The target was a HicB-like antitoxin of toxin-antitoxin system domain-containing protein from the Patescibacteria group.

Target sequence: MKTNTNYTFRIIIEPDEGGAFHGYVPALSGCHTFGPTIEETRKNLKDAISIYVSSLVADGECVPQDKSFESFETVTKKELEAVYA

Starting minibinder: GLHITVYLGKKSALLFVNVFAKDRKSGVRIIFRLNKETGRVEHVIINVPLERNEEIEEKERKAREVAEALLSRPPGEPITLEELIELLRRAFNQ

Structure prediction before any mutation:
Amino acid sequence: MKTNTNYTFRIIIEPDEGGAFHGYVPALSGCHTFGPTIEETRKNLKDAISIYVSSLVADGECVPQDKSFESFETVTKKELEAVYA
Amino acid sequence: GLHITVYLGKKSALLFVNVFAKDRKSGVRIIFRLNKETGRVEHVIINVPLERNEEIEEKERKAREVAEALLSRPPGEPITLEELIELLRRAFNQ
């Protein structure tokens, strides 16, 4: 093994209109999957990440790193009313 | 229905294939790794949902048949990305 690096990615799992869940990895373009539950989608997505990263390493490509900073911001109804009042 | 997304790497293409059941909730998911330089499918992952019915079992059977055919394809018969996508559309397009 030439590297001891763990690879960590932010994932998104969201409900789809048909009742399935859509999973994807923002840092890994094209890495998408679906599942009937969140848990199955996450498991499917882990398999997708594994083969994606393994393929990048085997091809000698850089593995993208998710360097995103995440924050949640709330805009209250009062704040919206003040803008348009 | 059938959804395919593709990642095009330097040497490989990854195909993320989702074969939805009629309920649009369940389905079979398949990942193919195609070596673009050799025209060989080198790796296949098949994800089958925990709850299965006859429709899902048929889709799984078809997915495994396609995977076996691609993995055992003779060395003198390479497949291009476009040919692989067309093969998958024919196999799973209902």
């Amino acid at each position: 093994m030439k590297t001891n690096t763990n690879y960590t990615f932010r994932i998104i799992i969201e409900p789809d209109e048909g009742g399935a869940f859509h999973g994807y990895v923002p840092a890994l373009s094209g890495c998408h999957t679906f599942g009937p539950t969140i848990e199955e989608t996450r498991k499917n997505l882990k398999d997708a990440i594994s083969i994606y990263v393994s393929s990048l390493v085997a091809d000698g490509e850089c593995v993208p790193q998710d360097k995103s900073f995440e924050s949640f911001e709330t805009v209250t109804k009062k704040e919206l009313e003040a803008v348009y009042a | 229905g059938l959804h395919i997304t593709v990642y095009l790497g330097k040497k490989s293409a990854l195909l993320f294939v989702n074969v939805f059941a009629k309920d649009r909730k369940s389905g079979v998911r398949i990942i193919f790794r195609l070596n673009k330089e050799t025209g060989r499918v080198e790796h296949v992952i098949i994800n089958v949902p925990l709850e299965r019915n006859e429709e899902i079992e048929e889709k799984e059977r078809k997915a495994r048949e396609v995977a076996e055919a691609l993995l055992s394809r003779p060395p003198g018969e390479p497949i291009t990305l476009e040919e692989l996508i067309e093969l998958l559309r024919r196999a799973f397009n209902q």

All structures, and every swap's effect on binding, were computed rather than measured.

In step 1, the binder carrying F16M was predicted to bind far worse than the starting sequence. F16, on the binder's second strand, had rested against target G30, C31, A48 and Y52. The methionine variant could not be placed reliably, but a flexible chain probably filled this largely nonpolar patch less well than a flat ring.

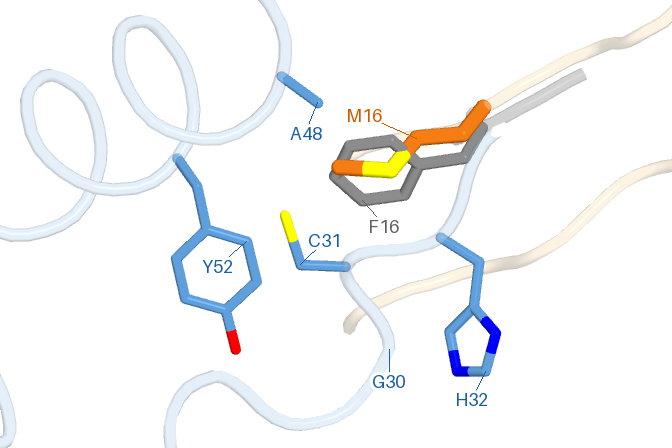
F16M beside target G30, C31, A48 and Y52, with the old side chain gray, the new one orange and target residues blue. The close-ups each come from a single predicted structure, whose polar contacts are dashed; the description keeps to bonds found in a majority of the models.

Step 2, L14I/F16H, was worth a look because it severely impaired predicted binding. In the parent sequence, L14 lay against target Y52 and S55, sharing Y52 with binder F16. Isoleucine branches closer to the backbone than leucine, and histidine is smaller and more polar than phenylalanine. Either could have disturbed the packing, but no dependable complex emerged, and neither swap was tried alone.

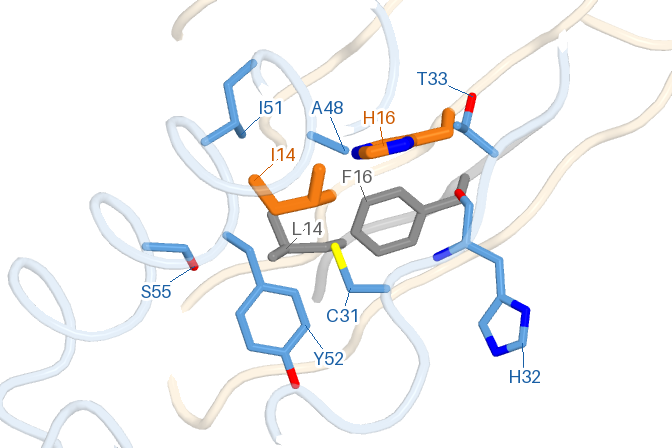
L14I/F16H with target C31, A48, I51, Y52 and S55.

When F16W was applied in step 3, predicted binding went down sharply. Tryptophan kept an aromatic ring at the position facing target C31, A48 and Y52, yet the binder's placement became uncertain. Taken with F16M, this suggested that the site suited the size and shape of phenylalanine, and that being hydrophobic or aromatic was not enough.

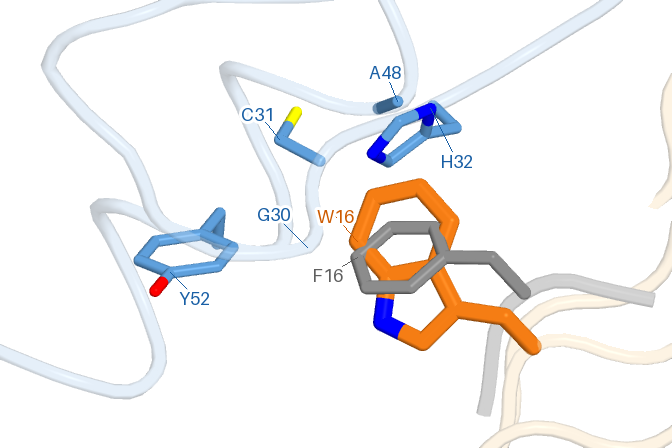
F16W among target G30, C31, H32, A48 and Y52.

Once G9R/R29F was introduced in step 4, the design became a much weaker binder in the prediction. Binder G9, in a loop, had only grazed target E61, while R29, on the third strand, lay against target F34 and hydrogen-bonded to its backbone. The new contacts could not be trusted. Losing glycine's backbone freedom or arginine's hydrogen bond might have mattered, but this step could not separate the two.

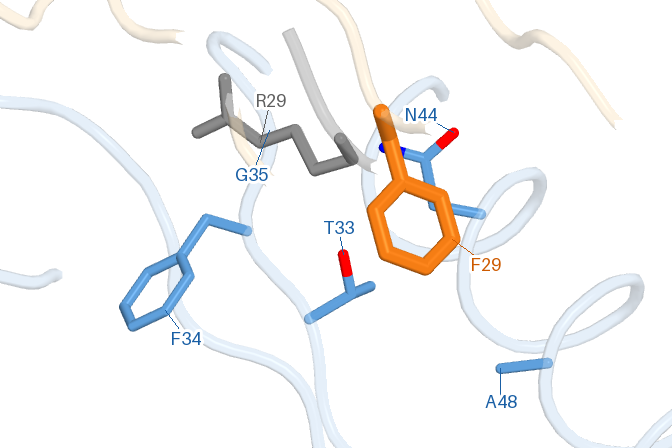
The R29F swap of G9R/R29F, with target T33, F34, N44 and A48.

In step 5, the binder carrying R24W underperformed the parent sequence in predicted binding. R24 sat in a binder loop and just brushed target G18 and A20. A bulky, uncharged ring there gave no reliable binding geometry, and such marginal original contacts did not explain the loss.

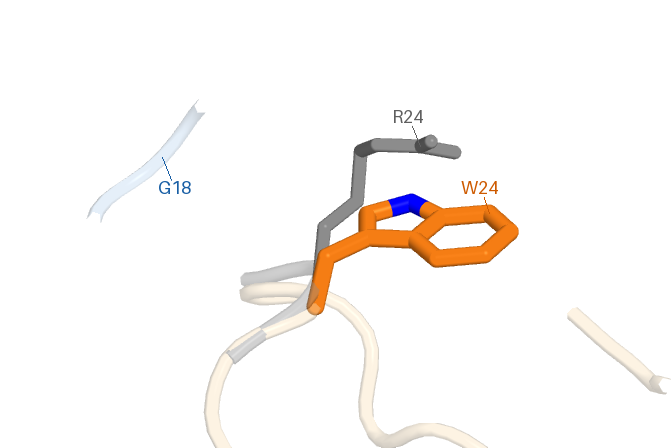
R24W near target G18.

P49M, in step 6, deserved attention because it greatly impaired computed binding. The binder's loop proline had made only glancing contact with target P36 and E40, and where the methionine would sit remained unclear. Because proline restricts the backbone, its contribution may have been to hold the loop in shape.

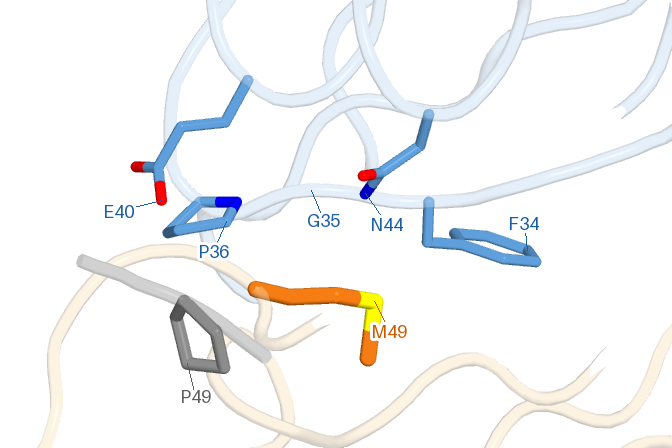
P49M laid onto the parent sequence's pose, with target F34, P36, E40 and N44.

With L14E applied in step 7, predicted binding fell steeply. The swap put a negative charge where the binder's leucine had covered Y52 and S55 on a target helix. No trustworthy arrangement was found, but the cost of stripping water from a carboxylate, along with lost nonpolar contact, was a plausible cause.

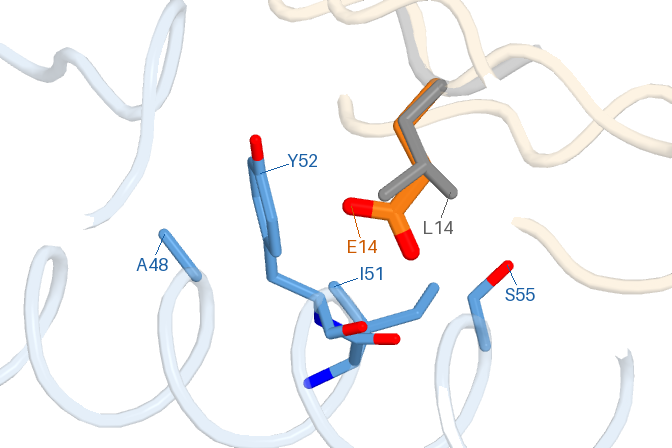
L14E laid onto the parent sequence's pose, with target A48, I51, Y52 and S55.

Once R24K/L50K was introduced in step 8, the design became a tighter predicted binder. Binder K24 stayed peripheral, skimming target E17 as well as G18 and A20. Binder K50 kept the backbone hydrogen bond to target E40 but lost the leucine's packing against it. Elsewhere, binder T5 gained contact with target G30, and binder K11 lost its backbone hydrogen bond to target D59. An added positive charge near target E40 may have helped, though neither swap could be credited alone. Both were carried into the new parent sequence.

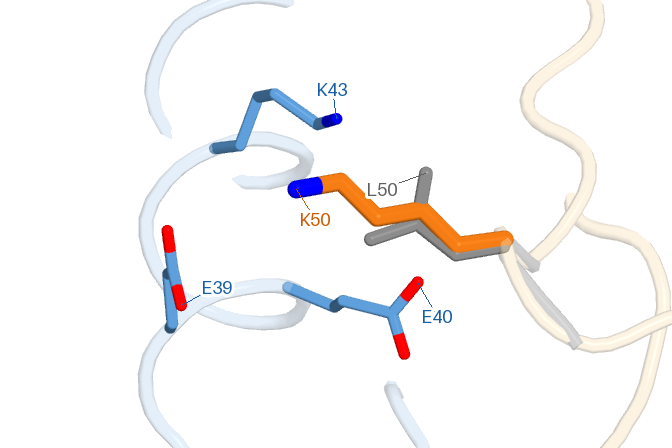
The L50K swap of R24K/L50K, with target E39, E40 and K43.

In step 9, the binder carrying T5S fell short of the parent sequence in modelled binding. T5, on the first strand, had hydrogen-bonded to the backbone of target G30 and pressed against target G30 and H32. Serine kept the bond but lost the packing, which pointed to threonine's methyl group as a useful part of the interface.

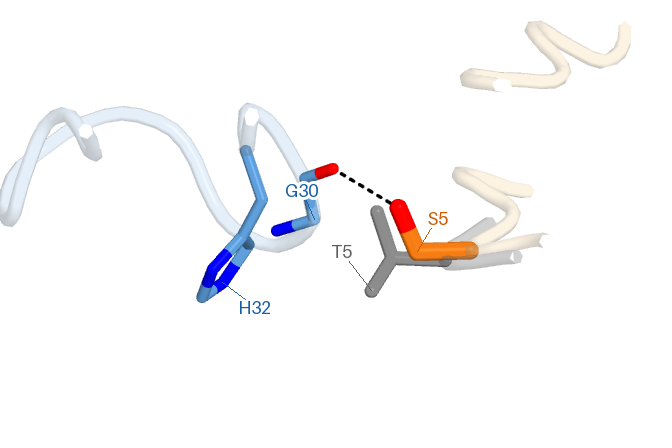
T5S beside target G30 and H32.

Step 10, K10W, was of interest because it badly impaired predicted binding. K10, in a binder loop, had leaned on target E61 and hydrogen-bonded to it through its own backbone. Tryptophan could in principle keep that bond, so the lost positive charge or the added bulk seemed likelier causes, although the modelled complex was too uncertain to tell.

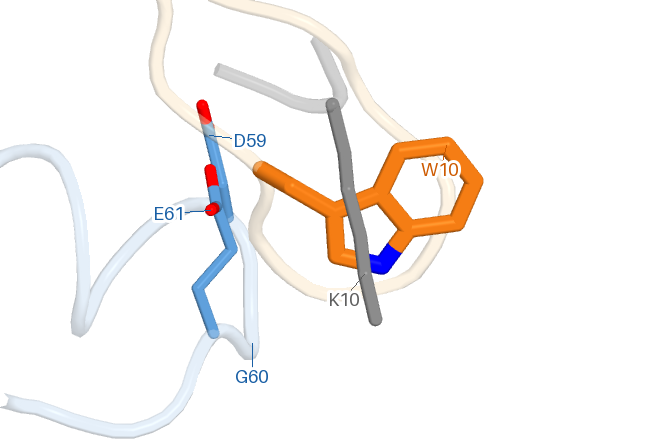
K10W laid onto the parent sequence's pose, with target D59, G60 and E61.

When H43E was applied in step 11, predicted binding went up. On the binder's fourth strand, histidine and glutamate both lay against target I51. Meanwhile, binder R33 lost its hydrogen bond to target S55 and its salt bridge with target D59, so the contacts did not account for the gain. H43E joined R24K/L50K in the parent sequence.

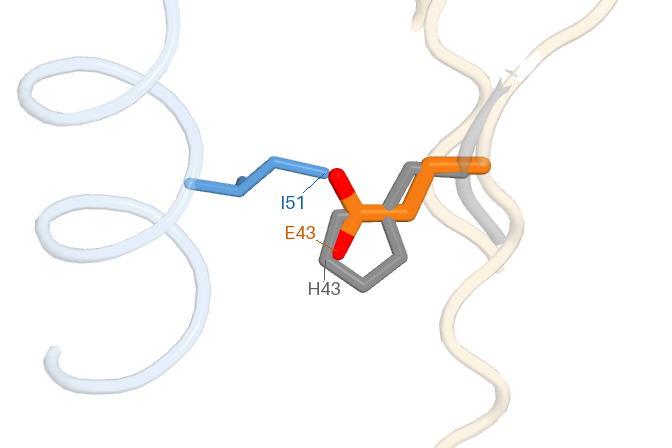
H43E next to target I51.

Once K11Y was introduced in step 12, the design was expected to be a far weaker binder. Binder K11 had rested against target D59, and the tyrosine variant could not be positioned with any certainty. The swap traded a flexible, positive loop side chain for a neutral ring, probably a poorer partner for this acidic stretch of the target.

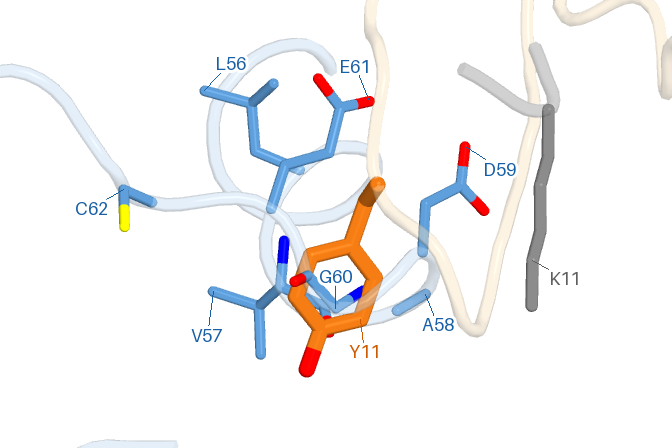
K11Y laid onto the parent sequence's pose, with target L56, D59, G60 and E61.

In step 13, the binder carrying L14Q/R29Y trailed the parent sequence by a wide margin in predicted binding. Binder L14 had still covered target Y52 and S55, while binder R29 by now lay against target T33 and N44, hydrogen-bonding to T33 and to the backbone of N44. The variant gave no credible complex. A polar side chain at binder position 14 was suspect given L14E, but the tyrosine's own effect remained unknown.

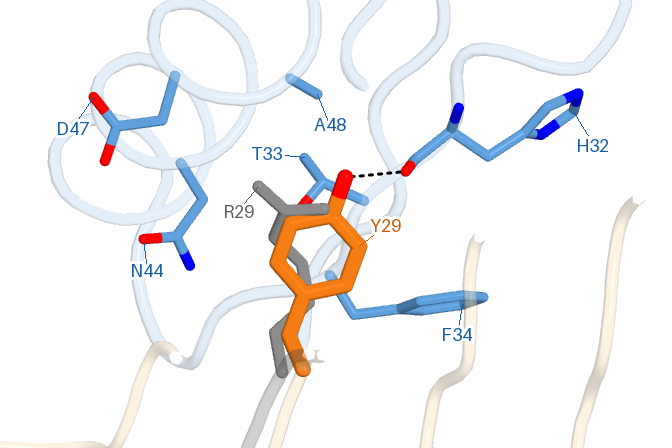
The R29Y swap of L14Q/R29Y, with target T33, F34, N44 and A48.

L14M, in step 14, merited a look because it strongly reduced computed binding. Methionine is nonpolar and close to leucine in size, yet it left the binder without a well-defined placement. Every variant that replaced L14 had fared far worse, and the two single swaps suggested that target Y52 and S55 favored leucine's branched shape as well as its hydrophobicity.

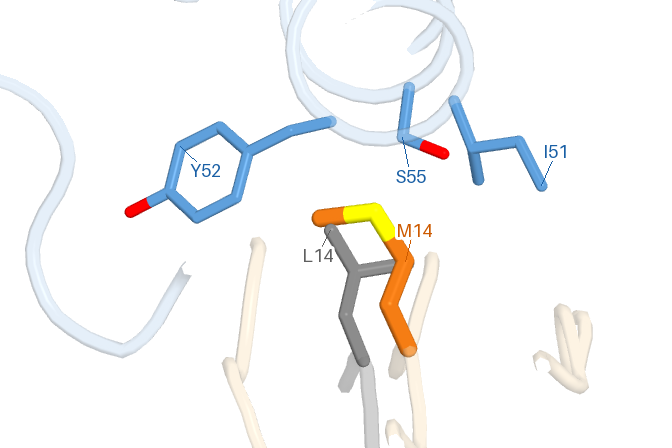
L14M with target I51, Y52 and S55.

When R29F was applied alone in step 15, predicted binding rose greatly. Phenylalanine gave up the arginine's hydrogen bonds, stayed against target T33 and N44, and also reached target A48. Binder N18 gained contact with target T33, and binder N47 exchanged its packing against target N44 for a hydrogen bond. The ring probably filled the space between the target's strand and helix without burying a charge. R29F was carried forward. Its different showing in step 4 cast suspicion on G9R, although the parent sequence had also changed in between.

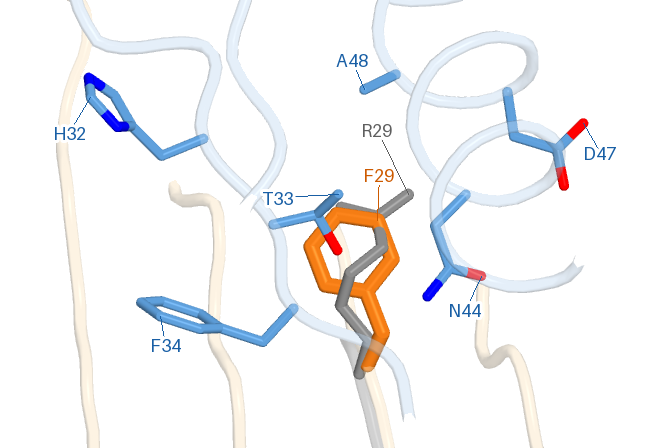
R29F among target T33, F34, N44, D47 and A48.

Once K10M was introduced in step 16, the design became a much weaker predicted binder. Methionine roughly preserved the slender shape of the lysine that had lain against target E61, but carried no charge, and its contacts could not be established. Since K10W had also fared poorly, loss of the positive charge was a better shared explanation than bulk.

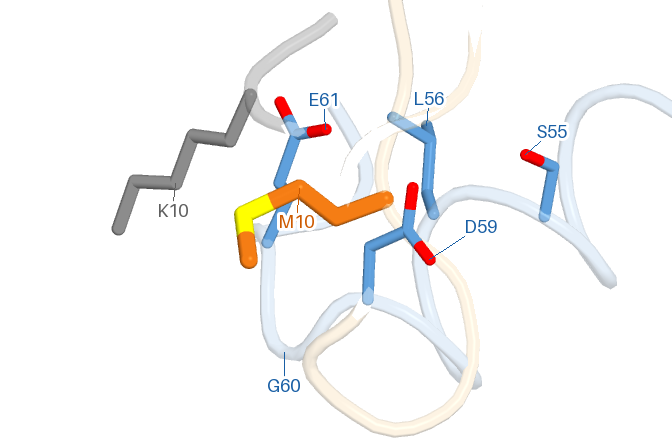
K10M laid onto the parent sequence's pose, with target D59, G60 and E61.

The best design overall carried R24K/R29F/H43E/L50K. It was predicted to bind far better than the start, with a confidently modelled interface.

Final sequence: GLHITVYLGKKSALLFVNVFAKDKKSGVFIIFRLNKETGRVEEVIINVPKERNEEIEEKERKAREVAEALLSRPPGEPITLEELIELLRRAFNQ

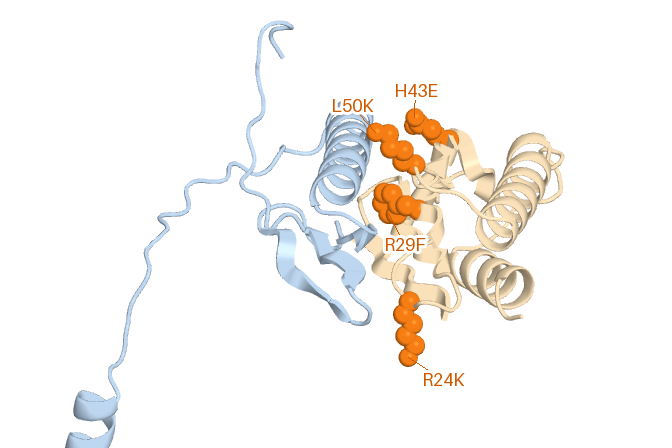
The whole final complex, with the target pale blue, the binder pale orange and the R24K/R29F/H43E/L50K side chains as orange spheres.

Against this target, the predictions favored binder strands presenting closely fitted nonpolar side chains: leucine at 14 against target Y52 and S55, phenylalanine at 16 against target G30, C31, A48 and Y52, and phenylalanine at 29 against target T33, N44 and A48. Threonine at binder position 5 supplied both a hydrogen bond and packing at target G30. Binder Y7, S12, N18, F20, I31, I45 and N47 also lined the interface but were never varied.

In the binder's loops, the predictions favored lysines at 10 and 11, beside target E61 and D59, and proline at 49. They also preferred binder K24 and K50, tested only as a pair, and E43, for reasons the contacts left open. They argued against replacing the lysines at 10 and 11 with neutral side chains, putting tryptophan at 24, placing a negative charge at 14, or assuming that another hydrophobic residue could stand in for L14 or F16.